Designing a minibinder against DprA-like DNA processing chain A

The target is DprA-like DNA processing chain A, from Caudoviricetes.

Target sequence: MILGITGTRNPISEEQHAWLDLAIAEAERVHHGACVNADEDSHDLALEYGAEIVVHPPTNERLMMPREKWYIRDRISVRPAKPYNDRNRDIVSECDELLALPDGPYRQGSGTWNTVRFALAARKPVTIVYPDGRRRVYPDAAGWKGPVNPSSVHADGRNPTTE

Starting binder: MSRRDDPRSPDDRRENRRRTRLLIIAILITNFVDDFEEVVLEFFRENGGSPSPAAVVEFIEALIEMYRSLVSQILEIL

Predicted structure:
């Protein structure tokens, strides 16, 4: 199974980490966005379990994980750097299912939540694990109450004020 | 100098997966207990001493669904 990761650049909870550990233990290949915390934890777990890793760096390097972790073994591939939402779309297109580790409830303009919507629009299963360890599984867009249409999401994170 | 990172033997990986599953089951049970308590307290807050039959049915159905969800998630992990 090919697992895509999206998540917070803040530290994840112990509960989120337990669910992540379980998911990566079963993955043959893990795709992540090269950022600190959710992505870096995913990278470290994938190394421990010996999964293949595909790193999708953003062009904005401010919150990237240490680059040296991308080259510590042979089973790691690095994609060309892209703007956040373009690299998020690549993660979705290259995975069988998405695991999302947000820092809280749905939030417009969040890269994590944008990636969830990209996956649902692409008809890929999504699992969301919240900081308290609550898990929501969406085999498809049924039951999802947020926006799904990609045209309702601004690609660069620029979100007009919603008054 | 620790060799902890080196010996991911089949037995060590199996043991780690078991411990992770037990942790997840503990998370599921803890969240179920919190949700169960909240559903029960909210029912008595909204209905007091004289709930309608429809309110009782909805309450029981909510509890049954919570239990089924917990069991289903535990079975997925095992």
């Amino acid at each position: 199974m090919i697992l895509g990761i999206t998540g917070t650049r803040n530290p994840i909870s112990e509960e989120q980490h337990a669910w992540l550990d379980l998911a990566i233990a079963e993955a043959e290949r893990v795709h992540h966005g090269a950022c600190v915390n959710a992505d870096e934890d995913s990278h470290d777990l994938a190394l421990e379990y010996g999964a293949e890793i595909v790193v999708h760096p953003p062009t904005n390097e401010r919150l990237m994980m240490p680059r040296e972790k991308w080259y510590i073994r042979d089973r790691i591939s690095v994609r060309p750097a892209k703007p956040y939402n373009d690299r998020n779309r690549d993660i979705v297109s290259e995975c069988d299912e998405l695991l999302a580790l947000p820092d809280g409830p749905y939030r417009q303009g969040s890269g994590t939540w944008n990636t969830v919507r990209f996956a649902l629009a692409a008809r890929k299963p999504v699992t969301i694990v919240y900081p308290d360890g609550r898990r929501r599984v969406y085999p498809d867009a049924a039951g999802w109450k947020g926006p799904v249409n990609p045209s309702s999401v601004h690609a660069d994170g620029r979100n007009p004020t919603t008054e | 100098m620790s060799r902890r990172d080196d010996p991911r033997s089949p037995d060590d990986r199996r043991e780690n997966r078991r411990r992770t599953r037990l942790l997840i089951i503990a998370i599921l049970i803890t969240n179920f207990v919190d949700d169960f308590e909240e559903v029960v307290l909210e029912f008595f807050r909204e209905n007091g001493g004289s709930p309608s039959p429809a309110a009782v049915v909805e309450f029981i159905e909510a509890l049954i669904e919570m239990y089924r969800s917990l069991v289903s998630q535990i079975l997925e992990i095992l």

Every structure and every statement about binding here comes from computation, not experiment.

1. We begin with three binder replacements: Arg21Asn, Leu23Ile and Leu28Asn. In the first helix, Arg21 grazes target Leu22 and Glu26, Leu23 rests on target Ala18, and Leu28 on target Trp19. The predicted loss is large, so the starting design remains our template, the design we build on. The variant cannot be placed reliably. Putting polar asparagine against tryptophan may be responsible, though it is not tested alone.

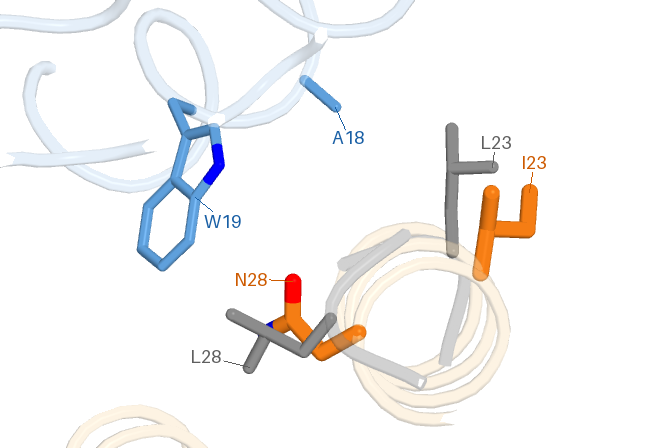
Leu28Asn and Leu23Ile, overlaid on the earlier pose near target Ala18 and Trp19, with old side chains gray, new ones orange and target residues blue. The close-ups each come from a single predicted structure, whose polar contacts are dashed; the discussion ignores those that don't recur across predictions.

2. Next come Ile24Leu, Ile27Thr and Asp35Thr, along the same helix. Ile24 sits against target Ala18, Trp19 and Leu22, Ile27 meets target Glu15 and Gly133, and Asp35 forms a salt bridge with target Arg134. This variant ranks lower. Leu24 and Thr27 keep their predecessors' partners, but Thr35 only brushes the arginine, so the missing charge pair is a plausible cause.

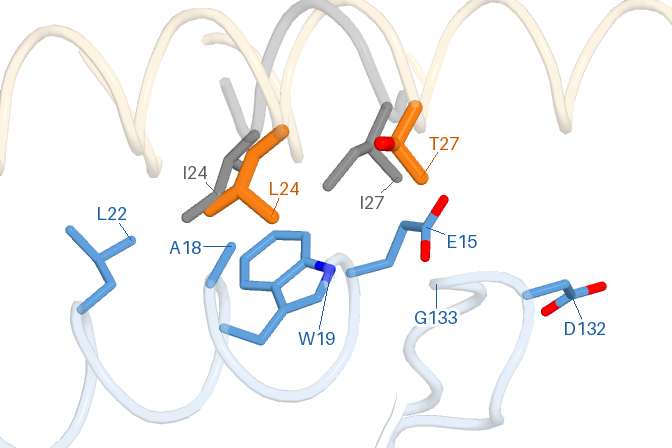
Ile24Leu and Ile27Thr beside target Glu15, Ala18, Trp19, Leu22 and Gly133.

3. The same positions now receive Ile24Met, Ile27His and Asp35Tyr, altering both packing isoleucines and the partner of target Arg134. Predicted affinity is far lower. No trustworthy arrangement emerges, so we have no new contacts to tell poor packing from lost charge.

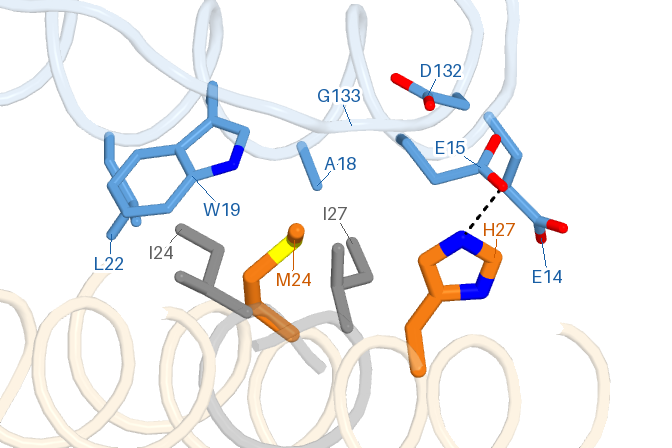
Ile27His and Ile24Met near target Glu15, Ala18, Trp19 and Leu22.

4. Asn16Lys changes a first-helix residue that hydrogen-bonds to target Tyr49. We get a predicted gain, and this becomes the template. Lys16 forms salt bridges with target Asp21 and Glu48, also packing against the latter. A long, positive side chain apparently suits this acidic patch better than a short amide.

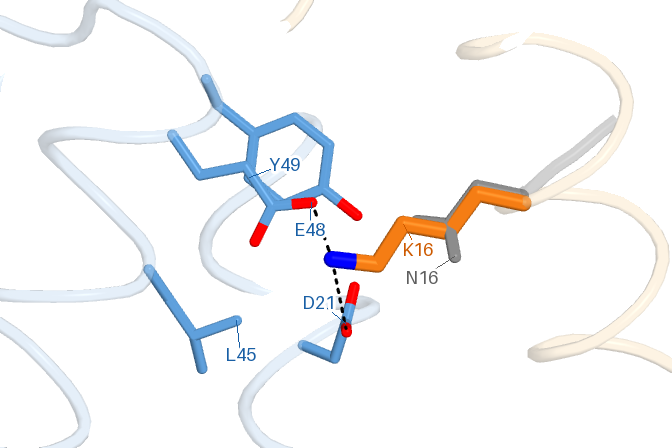
Asn16Lys with target Asp21, Glu48 and Tyr49.

5. This step makes Ile24Met alone, where the template's isoleucine touches target Ala18 and Trp19. It underperforms badly in silico, yielding no dependable model of the complex. Methionine is hydrophobic too, so the site probably also needs a branched shape. This replacement could have been enough to explain step 3.

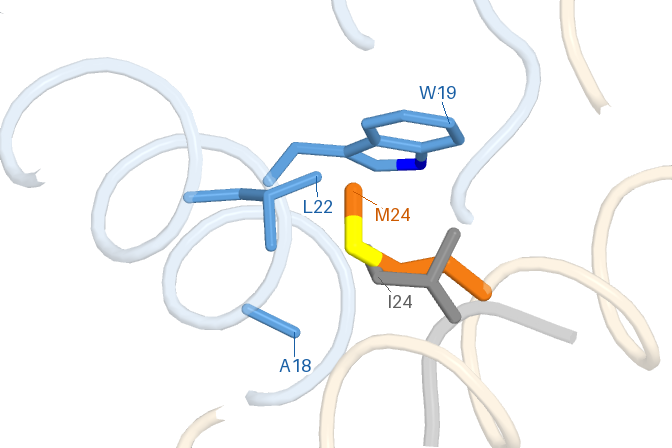
Ile24Met facing target Ala18, Trp19 and Leu22.

6. Now take Arg17Phe, Ile27Leu and Leu28Phe. In the first helix, Arg17 pairs with target Glu26, Ile27 lies on target Glu15 and Gly133, and Leu28 on target Trp19. The design ranks far lower, and its position on the target is uncertain. Removing a salt bridge or crowding the tryptophan could each contribute.

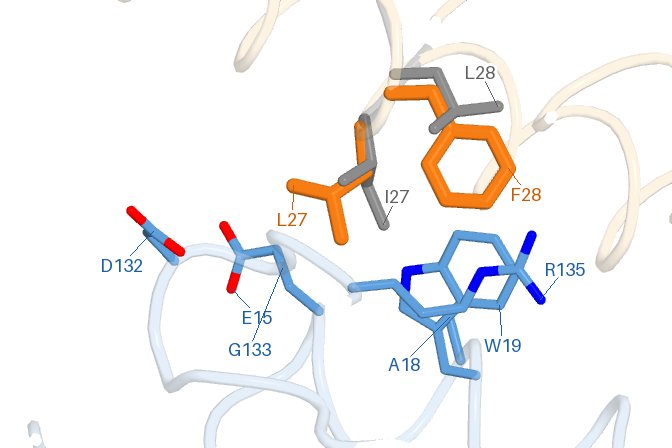
Ile27Leu and Leu28Phe, superimposed on the earlier pose near target Glu15, Trp19 and Gly133.

7. Pro7Leu, Leu23Phe and Ala54Glu span the binder. Pro7, in the opening loop, touches target Glu48, Leu23 touches target Ala18, and Ala54, in the second helix, has no regular partner. Predicted affinity is about the same, and the template stays. Leu7 keeps the proline's contact, Phe23 additionally reaches target Glu14 and Glu15, and Glu54 remains unengaged. More contact need not mean a better rank.

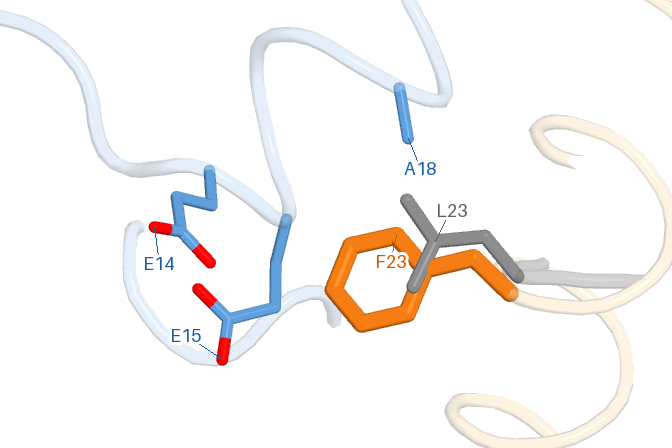
Leu23Phe alongside target Glu14, Glu15 and Ala18.

8. Consider Pro7Arg, Lys16Arg and Asn31Gln. Pro7 rests on target Glu48, Lys16 bridges target Asp21 and Glu48, and first-helix Asn31 leans on target Arg134. The ranking hardly moves, so none is retained. Arg7 only skims target Glu48, while Arg16 trades its bridge to that residue for a hydrogen bond to target Tyr49. Gln31 adds hydrogen bonds to the backbone of target Asp132 and Gly133. These effects may cancel.

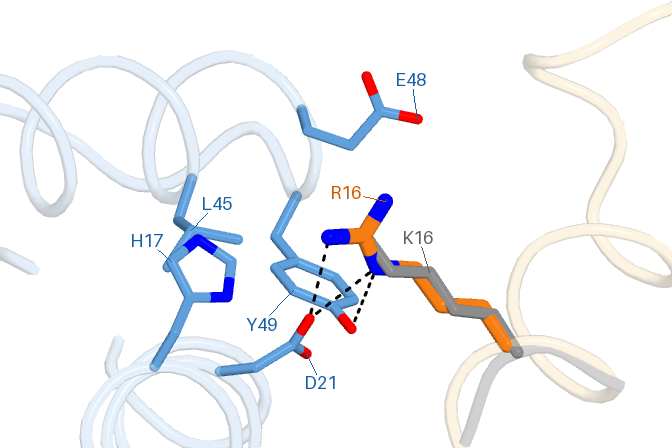
Lys16Arg among target Asp21, Glu48 and Tyr49.

9. Here we combine Ile24Leu, Asn31Tyr and Glu76Ala. Ile24 contacts target Ala18 and Trp19, Asn31 contacts target Arg134, and second-helix Glu76 pairs with target Arg135. The result is a near tie in silico, leaving the template unchanged. Leu24 retains the packing and reaches target Leu22, Tyr31 hydrogen-bonds to target Asp132, and Ala76 gives up the salt bridge. That bridge is perhaps dispensable, or offset by the new contacts.

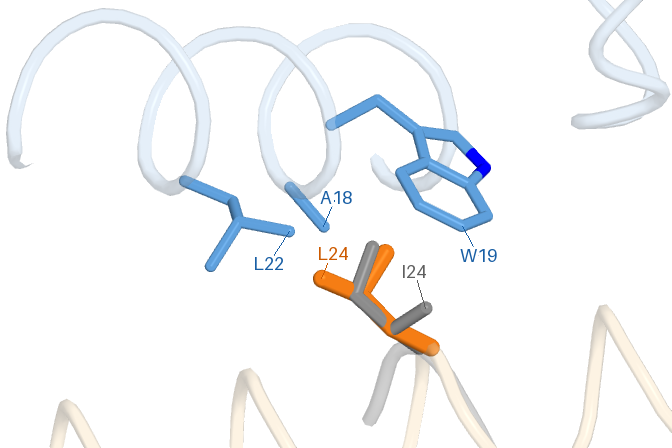
Ile24Leu against target Ala18, Trp19 and Leu22.

10. The replacements are Arg21Lys, Ile24Lys and Ile77Val. Arg21 lightly touches target Leu22 and Glu26, Ile24 covers target Ala18 and Trp19, and second-helix Ile77 meets that tryptophan too. A large predicted loss follows, with no convincing bound pose. Burying a lysine's charge in a hydrophobic patch is a likely cost, although the other changes may matter.

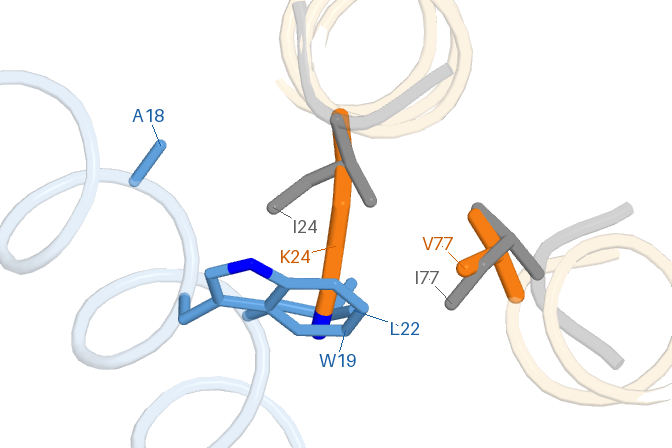
Ile24Lys and Ile77Val, placed on the earlier pose beside target Ala18, Trp19 and Leu22.

11. We turn to Pro7Leu, Arg8Leu and Thr30Arg. Pro7 touches target Glu48, while neither loop residue Arg8 nor first-helix Thr30 has a lasting contact in the template. The variant outperforms it in silico and takes its place. Both leucines lie against target Tyr49, and Leu8 makes a backbone hydrogen bond with target Glu48. Arg30 forms a salt bridge with target Glu15 and bonds to the backbone of target Asp132. Binder Arg13 also engages target Tyr49. The benefit could come from the loop, the helix or both.

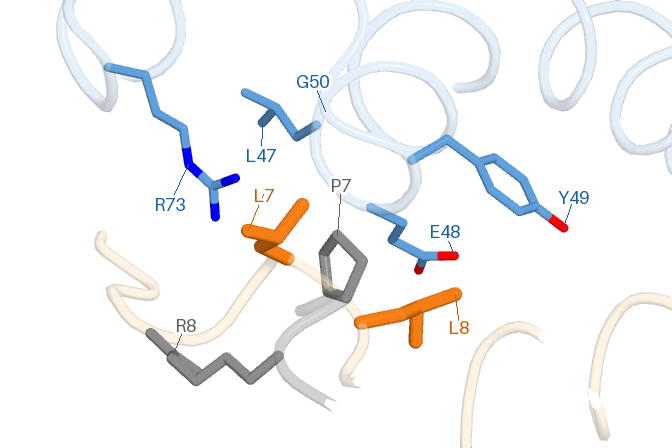
Pro7Leu and Arg8Leu near target Glu48 and Tyr49, with the old binder overlaid on the new pose.

12. Asp6His, Arg17Lys and Thr20His come together. Loop residue Asp6 touches target Leu47, Arg17 pairs with target Glu26, and first-helix Thr20 sits against target Ala18 and Asp21. Predicted affinity is much lower. Those contacts all survive, and His6 adds others, but binder Leu8 loses its packing on target Tyr49, and binder Arg13 its hydrogen bond there. The contacts do not clearly explain so large a drop.

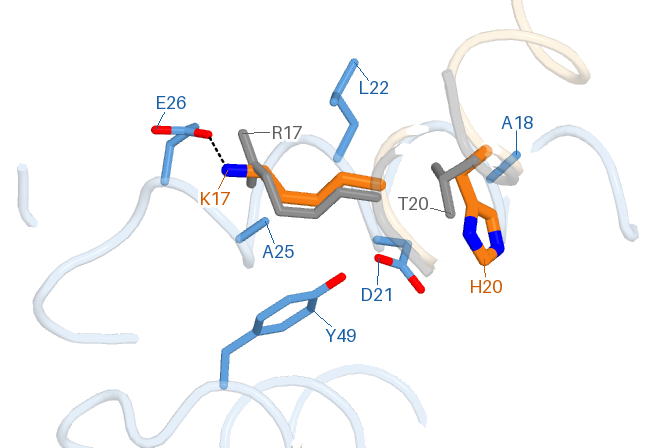
Thr20His and Arg17Lys with target Ala18, Asp21 and Glu26.

13. This step brings Met1Ile, Arg13Leu and Lys16Phe. Met1 has no stable partner, first-helix Arg13 bonds to the backbone of target Ala25 and Tyr49, and Lys16 bridges target Asp21 and Glu48. The variant ranks far below the template. Ile1 scarcely reaches target Arg75, and Leu13 and Phe16 offer packing without the polar bonds. Binder Leu8 and Arg17 lose interactions too. Removing positive charge beside the acidic patch probably contributes.

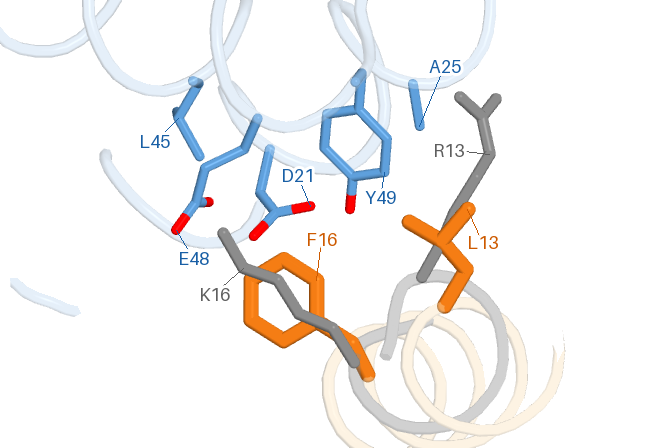
Lys16Phe and Arg13Leu around target Asp21, Ala25, Glu48 and Tyr49.

14. Next are Asp6Ser, Arg13Tyr and Glu46Lys. Asp6 rests on target Leu47, Arg13 makes its backbone bonds and packs against target Tyr49, and first-helix Glu46 has no consistent contact. Predicted affinity is higher, and all three enter the template. Ser6 hydrogen-bonds to the backbone of target Glu48 and, like Tyr13, touches target Tyr49, while Lys46 stays unengaged. Binder Leu8 loses its backbone bond, but binder Arg3 and Asp5 settle on target Gly50, with Arg3 bonding to the backbone of target Ala27. A better-seated loop may explain the result, though no replacement is isolated.

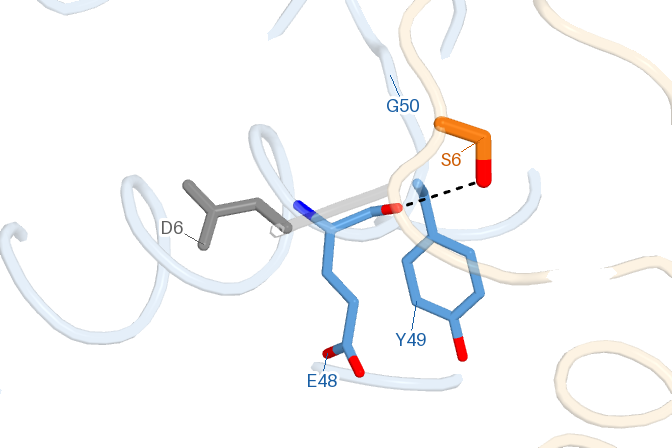
Asp6Ser beside target Glu48, Tyr49 and Gly50, with the old binder superimposed on the new pose.

15. Asn31Leu changes a residue that now hydrogen-bonds with target Asp132 and Arg134 and packs against the latter. The rank is essentially level, and we keep the template. Leu31 preserves only the packing, suggesting that those hydrogen bonds add little net benefit.

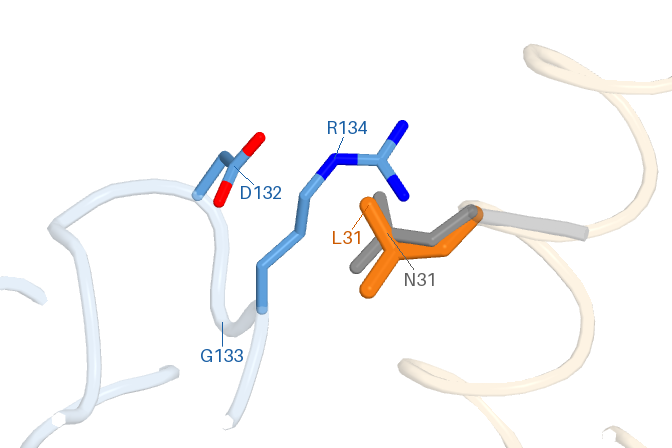
Asn31Leu next to target Asp132, Gly133 and Arg134.

16. Now consider Arg3His, Arg17Tyr and Ile77Leu. Arg3 holds target Ala27, Gly50 and Ala51, Arg17 pairs with target Glu26 and touches target Ala25 and Tyr49, and Ile77 meets target Trp19. This gives a predicted loss. His3 disengages, Tyr17 lies on target Leu22 without a salt bridge, and Leu77 merely grazes that same leucine. Any of these weakened attachments could be responsible.

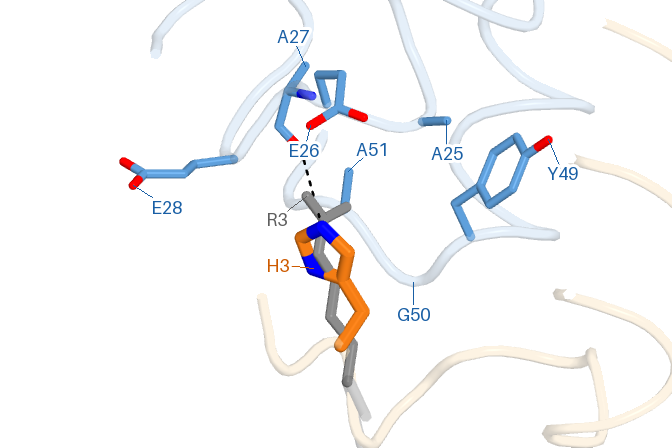
Arg3His near target Ala27, Gly50 and Ala51.

The best design comes from step 14 and ranks far above the start, with a confidently predicted interface. It carries Asp6Ser, Pro7Leu, Arg8Leu, Arg13Tyr, Asn16Lys, Thr30Arg and Glu46Lys.

Final binder: MSRRDSLLSPDDYREKRRRTRLLIIAILIRNFVDDFEEVVLEFFRKNGGSPSPAAVVEFIEALIEMYRSLVSQILEIL

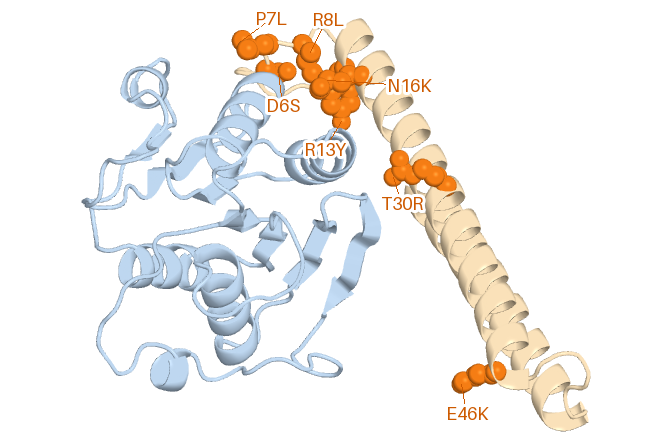
The final complex, with the target pale blue, the binder pale orange and side chains that differ from the start as orange spheres.

So what does this target want? The predictions favor a hydrophobic binder face of Ile24, Leu28 and Ile77 around target Trp19, flanked by Thr20 and Ile27. Position 24 seems to need a branched aliphatic side chain. They also favor complementary charges: most clearly Lys16 between target Asp21 and Glu48 and, from combined replacements, Arg17 at target Glu26, Arg30 at target Glu15 and Asp35 at target Arg134. In the binder's loop, Arg3, Ser6, Leu7 and Leu8 are favored as a group, supplying packing and hydrogen bonds around target Glu48 to Gly50. Binder position 31 appears tolerant.

The predictions argue against methionine at binder position 24. Less directly, they disfavor lysine there, asparagine or phenylalanine at 28, and aromatic residues in place of the positive charges at 16 and 17.